# Reading an antibody interface with an XRE family regulator

The target is an XRE family transcriptional regulator from Macrococcus, or possibly one domain of it. The site combines helical surfaces with neighbouring loops, and the binder is an antibody Fv.

Target: MTDKDIVQAIKWHRENKEIKSQDVAEMLGHIPSKYSKIERGEQVITGLELVKIAEYFGMTVEELVRVPSRKR

Starting binder: VH: EVQLVESGGGLVQPGGSLRLSCAASGFTDDDFHTHWVRQAPGKGLEWVASINTDRDYTSYADSVKGRFTISADTSKNTAYLQMNSLRAEDTAVYYCARIDHRRRRPGVARPAFAYWGQGTLVTVSS VL: DIQMTQSPSSLSASVGDRVTITCRASQSVGRNLAWYQQKPGKAPKLLIYSASYLLSGVPSRFSGSRSGTDFTLTISSLQPEDFATYYCQQDYPYRTFGQGTKVEIK

The predicted pose of the binder on its target:
Amino acid sequence: MTDKDIVQAIKWHRENKEIKSQDVAEMLGHIPSKYSKIERGEQVITGLELVKIAEYFGMTVEELVRVPSRKR
Amino acid sequence: EVQLVESGGGLVQPGGSLRLSCAASGFTDDDFHTHWVRQAPGKGLEWVASINTDRDYTSYADSVKGRFTISADTSKNTAYLQMNSLRAEDTAVYYCARIDHRRRRPGVARPAFAYWGQGTLVTVSS
Amino acid sequence: DIQMTQSPSSLSASVGDRVTITCRASQSVGRNLAWYQQKPGKAPKLLIYSASYLLSGVPSRFSGSRSGTDFTLTISSLQPEDFATYYCQQDYPYRTFGQGTKVEIK
């Protein structure tokens, strides 16, 4: 699992929940461009940011960092 | 004022193809996902596919994956559902739907499909 | 995928009755549940989102509640315009609707 895999999963969940990137940036205390860079993998996401995003989406970190499987 | 209008439904033979359109008007926020939801005659609702405004996020139900493709033309405020390899079980009224992002706030209740079109009927029959 | 099971599948009631419809998720969905009303030949209409919040313009006789994975739609005093089919819907990770509950005139 790479940093790029993690931020791609975050984007997937954000889009699935229809949460605007600017709202995540505001929650983190970032300007929108900083969050956009994090989500594109152009800046490294911190552990604290990961935990805060998981809480904001109502998810565990384990759920946040993986795109859900269709199989059950 | 705000409106979603589906079009492109019709009668098609099994194995055939059809392209549905969902034209949006009156929306003031360009960051809306468009969703397709279908309902077979006398049956319940089934989510089919979704696309975001940037067209870099798509999601499909297992029942249509590999056969249906969702796309969008943001200059026309229109989403499309290309339906290939149609089967009898694809017979349904197809609705497009959107949530109301204007009511979303951090820590507040999550929105649901507030806007629906009137639907377009697709009939797959020999 | 998360399965949403509605009960009952249909019911008969009179104007003025209290009506309760239940929707059970196969696993936790938090509060990510909506209720829709649908009349024949019409698109669904959103009534309740996030388990318990009424959409603006929805009559106060409608209410929603949650207990764990069990969700309830209640109509406190059924009106003639409330005879319809009701669907629950959740959106994590993929959107799933319940099978529907048809409310008919007794």
């Amino acid at each position: 699992m790479t940093d790029k895999d993690i931020v791609q999963a975050i984007k997937w969940h954000r889009e699935n929940k229809e949460i605007k990137s600017q709202d995540v940036a505001e929650m983190l205390g970032h300007i929108p461009s900083k969050y956009s860079k994090i989500e594109r993998g152009e800046q490294v996401i911190t552990g604290l940011e990961l935990v805060k995003i998981a809480e904001y989406f109502g998810m565990t970190v384990e759920e946040l960092v993986r795109v859900p499987s269709r199989k059950r | 004022e705000v409106q979603l209008v589906e079009s492109g439904g019709g009668l098609v033979q099994p194995g055939g193809s059809l392209r549905l359109s969902c034209a949006a008007s009156g929306f003031t926020d360009d960051d809306f996902h468009t969703h397709w939801v279908r309902q077979a005659p006398g049956k319940g609702l089934e989510w089919v596919a979704s696309i975001n405004t940037d067209r870099d996020y798509t999601s499909y139900a297992d029942s249509v994956k590999g056969r249906f493709t969702i796309s969008a033309d943001t200059s026309k405020n229109t989403a499309y559902l290309q339906m290939n390899s149609l089967r009898a079980e694809d017979t349904a009224v197809y609705y497009c739907a959107r949530i109301d992002h204007r009511r979303r706030r951090p820590g507040v209740a999550r929105p649901a499909f507030a806007y629906w079109g009137q639907g377009t009927l697709v009939t797959v029959s020999s | 995928d998360i399965q949403m099971t509605q009960s009952p599948s249909s019911l008969s009631a009179s104007v003025g009755d209290r009506v309760t419809i239940t929707c059970r998720a196969s696993q936790s969905v938090g509060r990510n549940l909506a209720w829709y009303q649908q009349k024949p030949g019409k698109a669904p209409k959103l009534l309740i989102y996030s388990a318990s919040y009424l959409l603006s313009g929805v009559p106060s006789r409608f209410s929603g509640s949650r207990s764990g994975t069990d969700f309830t739609l209640t109509i406190s005093s059924l009106q003639p315009e409330d005879f319809a089919t009701y669907y629950c819907q959740q959106d994590y990770p993929y959107r799933t609707f319940g099978q529907g509950t048809k409310v008919e005139i007794k």

HC and LC mark the binder's heavy and light chains, each numbered sequentially, and residues without a prefix belong to the target. Structures and binding changes alike come from a predictive model, not from measurement. Each step makes replacements in the baseline, the best design so far.

## Heavy-chain loops around E18 and I19

Let's talk about step 1, HC H33Y with HC H101S. The pair is predicted to hurt binding. In the starting design, HC H33 hydrogen-bonds to E15, HC H101 hydrogen-bonds to E18, and both rest against E18. Histidine suits such acidic partners because it can donate hydrogen bonds. The variant cannot be placed reliably on the target, so neither replacement can be singled out, and both are dropped.

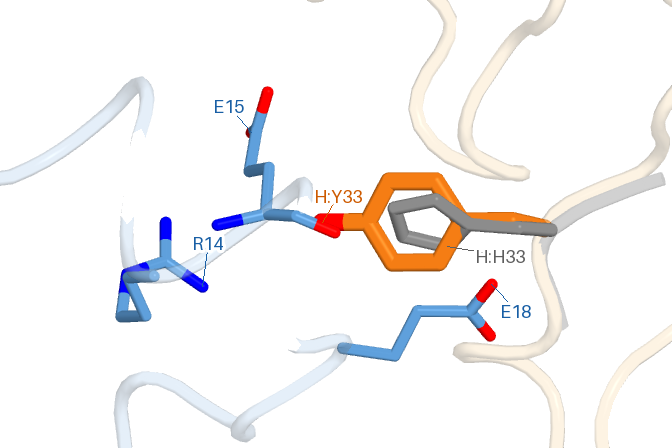
HC H33Y near R14, E15 and E18, with the old side chain gray, the new one orange and target residues blue. These views use one predicted model apiece and draw its polar contacts as dashes; only those that persist from model to model count as bonds in the text.

Under HC A109P and HC P111Q, step 2, predicted affinity moves upward. Neither original CDR-H3 residue makes steady contact. Now HC P109 packs against I19 and Y56, HC Q111 lies against K17 and I19, and HC R103 gains a salt bridge to E26. Covering nonpolar surface plausibly helps, though the replacements cannot be credited separately. Both enter the baseline.

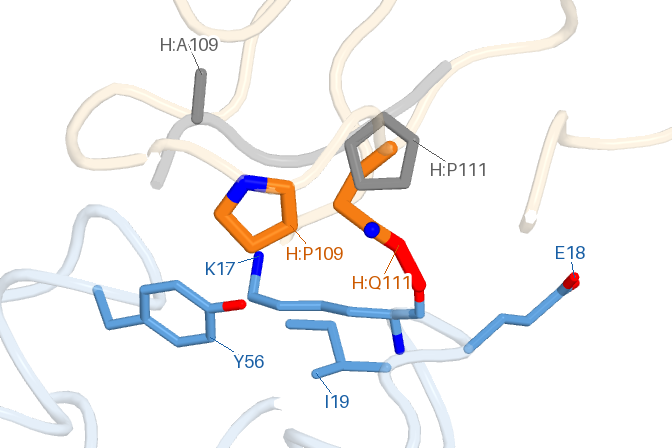
HC A109P and HC P111Q beside K17, E18, I19 and Y56, with the old binder laid onto the new pose.

In step 3, swap in HC H101T and LC V29I and the design ends up a weaker binder in the model. Threonine only grazes E18 and K20, giving up the histidine's hydrogen bond and packing with E18. In CDR-L1, either LC 29 side chain merely brushes G58. Threonine's short reach is therefore the likelier cause, and the baseline stands.

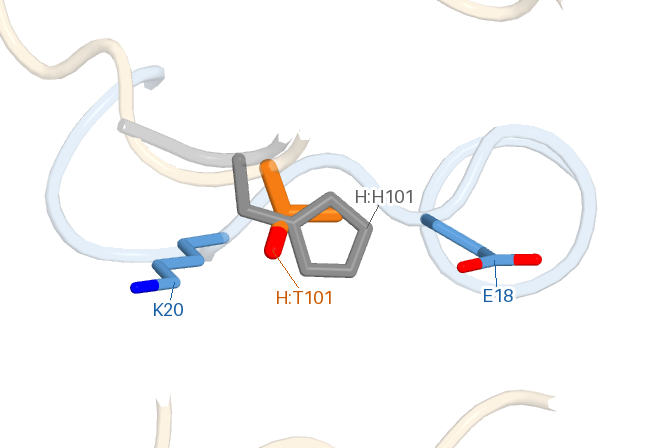
HC H101T beside E18 and K20.

## CDR-L3 near W12 and P68

Should LC P93A be made, as in step 4, recognition of the target is predicted to improve greatly. The proline packs on W12 and P68, and its backbone hydrogen-bonds to N16. Alanine keeps only the P68 contact, but its neighbours gain: LC S28 packs on E63, the LC G30 backbone bonds to E63, and the LC Y92 backbone bonds to H13. Removing proline's rigid ring may let both light-chain loops settle onto the target. This becomes the baseline.

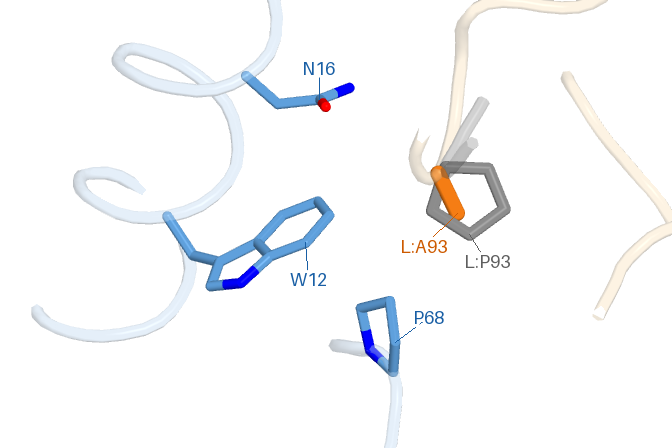
LC P93A with W12, N16 and P68.

With HC H101Q and LC Y94W applied in step 5, predicted binding is roughly maintained. Glutamine bonds to the E18 backbone, so unlike threonine it keeps a hydrogen bond to that residue. Tryptophan preserves packing on W12, P68 and R70 but loses the tyrosine's hydrogen bonds to the backbone of R70 through R72. A new salt bridge between LC D91 and K17 may compensate. Neither replacement is kept.

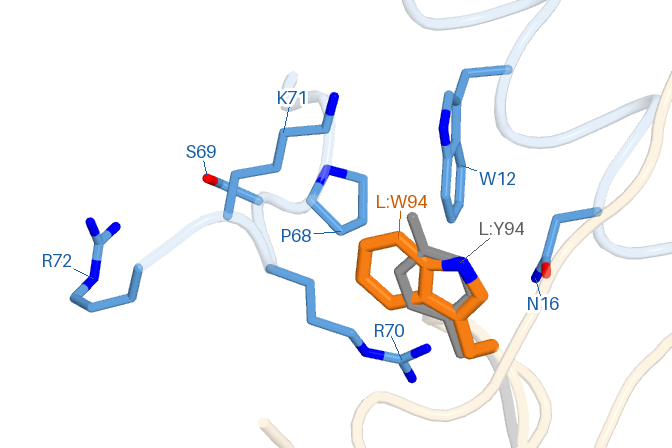
LC Y94W among W12, N16, P68 and S69 through R72.

So here's the deal with step 6, LC G30N plus LC A93E: the variant is predicted to bind far worse. Glutamate still touches P68 and adds a salt bridge to R66, but asparagine loses the glycine's backbone bond to E63. The binder shifts, and HC P109 leaves I19. Either position may need a small residue, and an attractive charge pair does not rescue this design. The baseline stands.

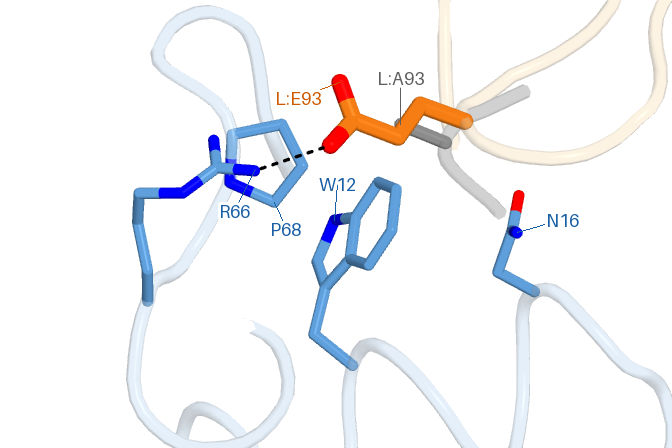
LC A93E with W12, N16, R66 and P68.

## CDR-H3 and CDR-H2, from E18 to the target's tail

Let's talk about step 7, HC I99N with HC G107V. It hurts predicted binding. Asparagine trades the isoleucine's packing on E18 for a hydrogen bond, while HC 107 only skims Y56 before and after. Elsewhere, LC Y94 loses its packing on R72. The new bond may not repay the lost nonpolar contact, or valine may strain a loop that needs glycine. Both are discarded.

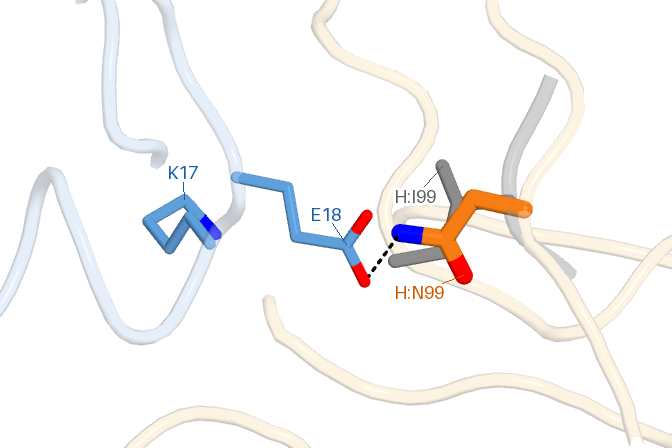
HC I99N beside K17 and E18.

Under HC I99L and LC V29I, step 8, computed affinity hardly moves. Leucine packs on E18 as isoleucine does, and LC 29 stays at the fringe of G58 and E63. Together with step 7, this suggests that HC 99 suits an aliphatic side chain, since even a glutamate offers carbon atoms to pack against. The baseline is unchanged.

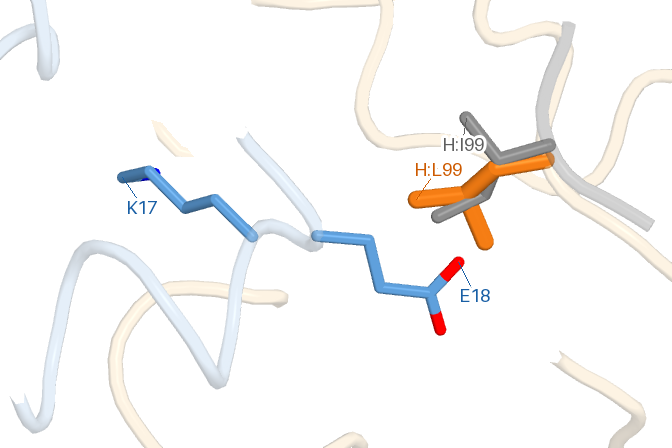
HC I99L beside K17 and E18.

Swap in HC S59Y for step 9 and the design is expected to bind much like the baseline. Serine rests on R72, whereas tyrosine only brushes K71. The salt bridge from LC D1 switches from R70 to K71, and HC W47 and LC Y94 gain packing on K71. The target's basic tail seems able to exchange partners at little cost. Serine stays.

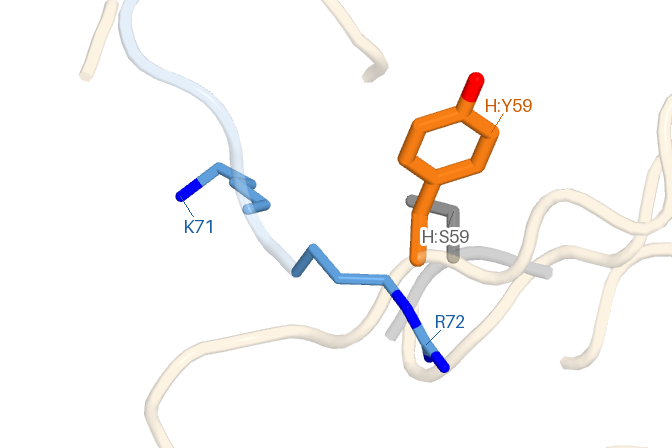
HC S59Y near K71 and R72.

## CDR-L1 and CDR-L3 around K17 and E63

Should LC N32G be made, in step 10, predicted recognition continues essentially unaltered. Asparagine hydrogen-bonds to K17 and to the backbone of F57 and G58, and glycine gives all of that up. However, LC D91 gains a salt bridge and a backbone hydrogen bond with K17, which may offset the loss. The baseline keeps asparagine.

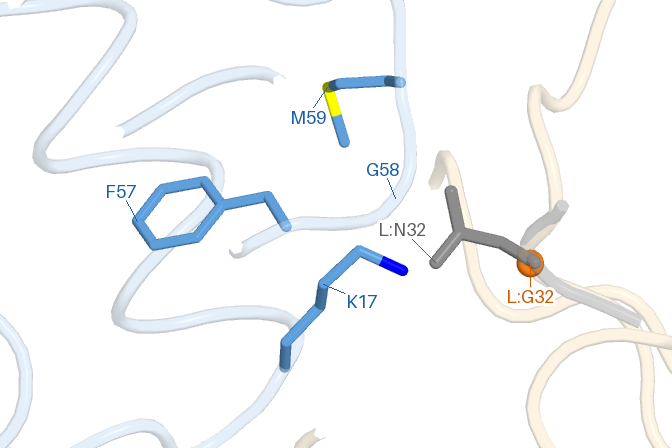
LC N32G with K17, F57, G58 and M59.

With LC S28N applied in step 11, modelled binding is sharply reduced. Serine hydrogen-bonds to E63 and sits snugly against it, while asparagine scarcely makes contact. The bonds from LC N32 to F57 and from LC Y92 to H13 also disappear. Because this replacement is made alone, the lesson is clearer: a short hydroxyl side chain appears to fit here in a way that a larger polar one does not. Serine is retained.

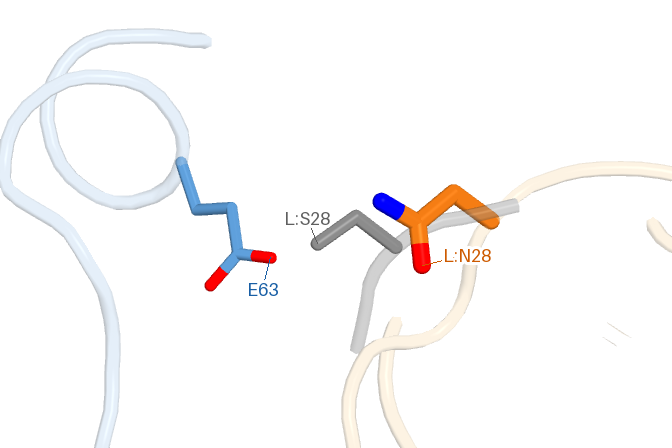
LC S28N beside E63.

So here's the deal with HC R55Y and LC Y92N, step 12: predicted binding is far worse. In CDR-H2, tyrosine gives up the arginine's salt bridge to E15, although it removes a like-charge approach to R14 and hydrogen-bonds there instead. LC Y92 packs across H13, M59 and E63 and bonds to the E63 backbone, but asparagine only grazes this surface. The pose shifts, and CDR-L1 loses contacts with E63. Either replacement could contribute, and neither is kept.

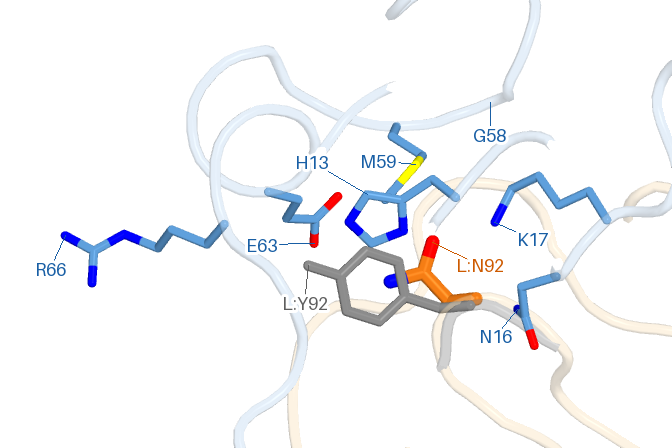
LC Y92N facing H13, N16, M59, E63 and nearby residues.

Let's talk about step 13, LC N32Q with LC Y92S. It badly hurts predicted binding. Glutamine still bonds to K17 but no longer to F57 or G58. Serine retains just a backbone bond to N16, and the binder again shifts. Since step 10 tolerates losing the LC N32 bonds, the missing aromatic ring is the stronger suspect. The baseline stands.

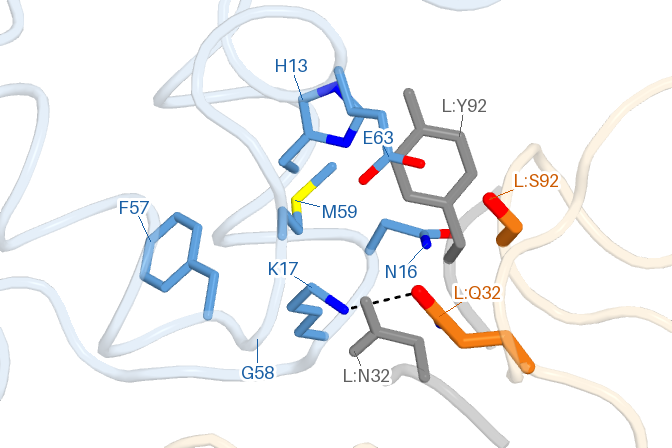
LC Y92S and LC N32Q with H13, N16, K17, F57 through M59, and E63.

Under LC V29I and LC Y94W, step 14, predicted affinity stays about level. LC 29 remains peripheral. Tryptophan packs on W12 and R70 through R72, though it loses P68 and the tyrosine's hydrogen bonds to the tail, while LC S28 and LC Y92 gain bonds to R66. As in step 5, a large ring appears sufficient at LC 94. Neither replacement is carried forward.

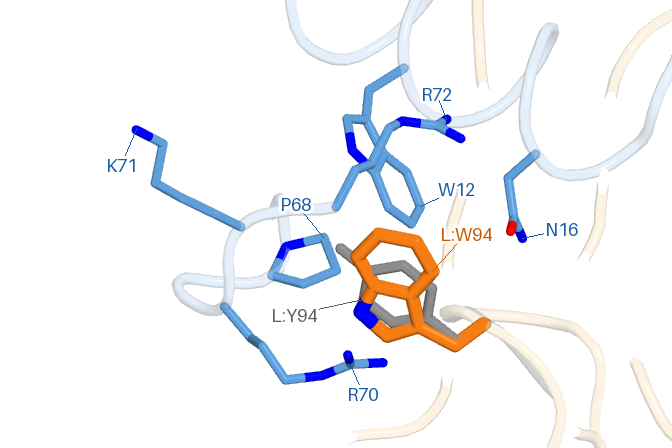
LC Y94W with W12, N16, P68 and R70 through R72.

Swap in LC S28K and LC Y92V for step 15 and the model yields a much weaker binder. Lysine forms a salt bridge with E62 and still packs on E63, but loses the serine's hydrogen bond. Valine keeps only a backbone bond to H13, apparently too small to span the tyrosine's patch. Both losses echo earlier steps, so either may be responsible. The pair is dropped.

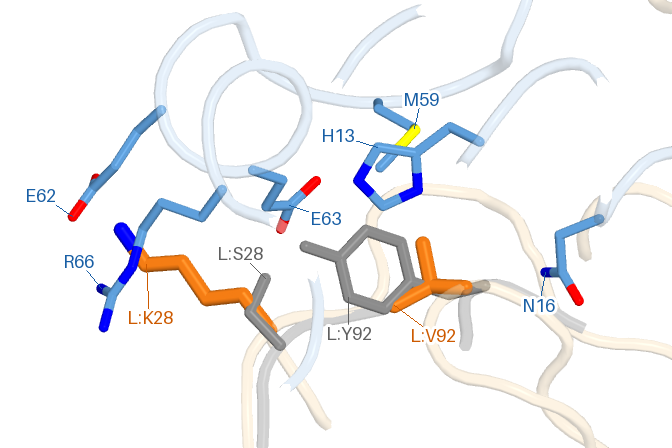
LC Y92V and LC S28K with H13, N16, M59, E62, E63 and R66.

## CDR-H3 against I19 and Y56

Should HC P109L be made, in step 16, recognition is expected to remain about the same. Leucine keeps the proline's packing on I19 and Y56 and extends to F57, while HC I99 loses its contact with E18. Nonpolar contact seems to matter more here than proline's rigidity. Proline stays.

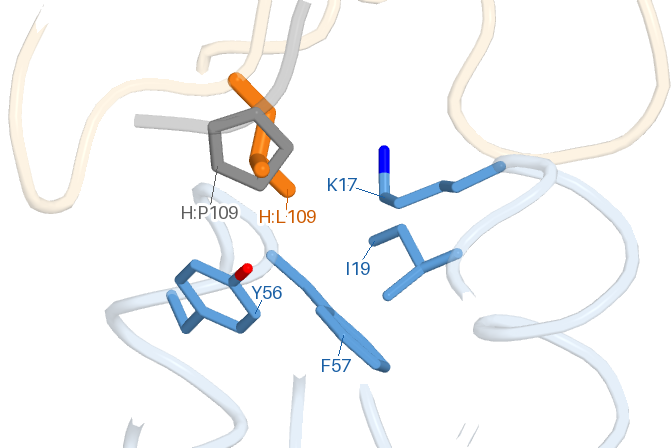
HC P109L with K17, I19, Y56 and F57.

## What the target wants

The best design overall is the baseline from step 4, carrying HC A109P, HC P111Q and LC P93A. It is predicted to bind far better than the starting design, with a confidently modelled interface.

Final binder: VH: EVQLVESGGGLVQPGGSLRLSCAASGFTDDDFHTHWVRQAPGKGLEWVASINTDRDYTSYADSVKGRFTISADTSKNTAYLQMNSLRAEDTAVYYCARIDHRRRRPGVPRQAFAYWGQGTLVTVSS VL: DIQMTQSPSSLSASVGDRVTITCRASQSVGRNLAWYQQKPGKAPKLLIYSASYLLSGVPSRFSGSRSGTDFTLTISSLQPEDFATYYCQQDYAYRTFGQGTKVEIK

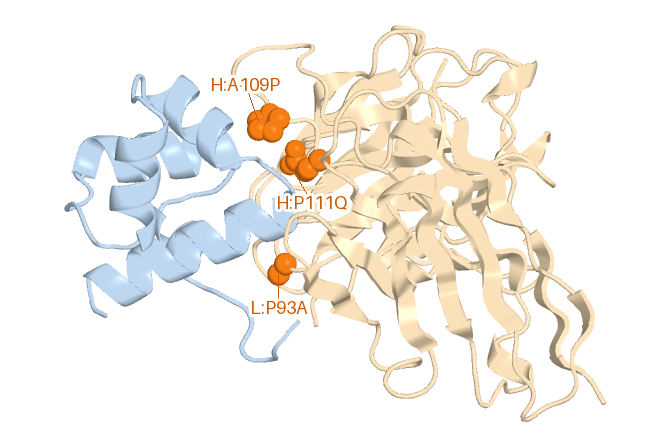
The final complex, with the target pale blue, the binder pale orange and side chains that differ from the start as orange spheres.

On the light chain, the predictions favor serine at LC 28 for E63, tyrosine at LC 92 across H13, M59 and E63, alanine at LC 93 beside P68, and a large aromatic at LC 94 between W12 and the tail. On the heavy chain, they favor surrounding E18 with histidines, an aliphatic HC 99 and a hydrogen-bonding HC 101 of sufficient reach, with a nonpolar HC 109 against I19 and Y56. LC 29, LC 32 and HC 59 look more forgiving.

The predictions argue against proline at LC 93 and a larger side chain at LC 28. On evidence from paired replacements, they also disfavor shrinking LC 92 or HC 101, and enlarging LC 30 and LC 93 together. A new salt bridge is no reason to expect stronger binding if the surrounding fit is lost.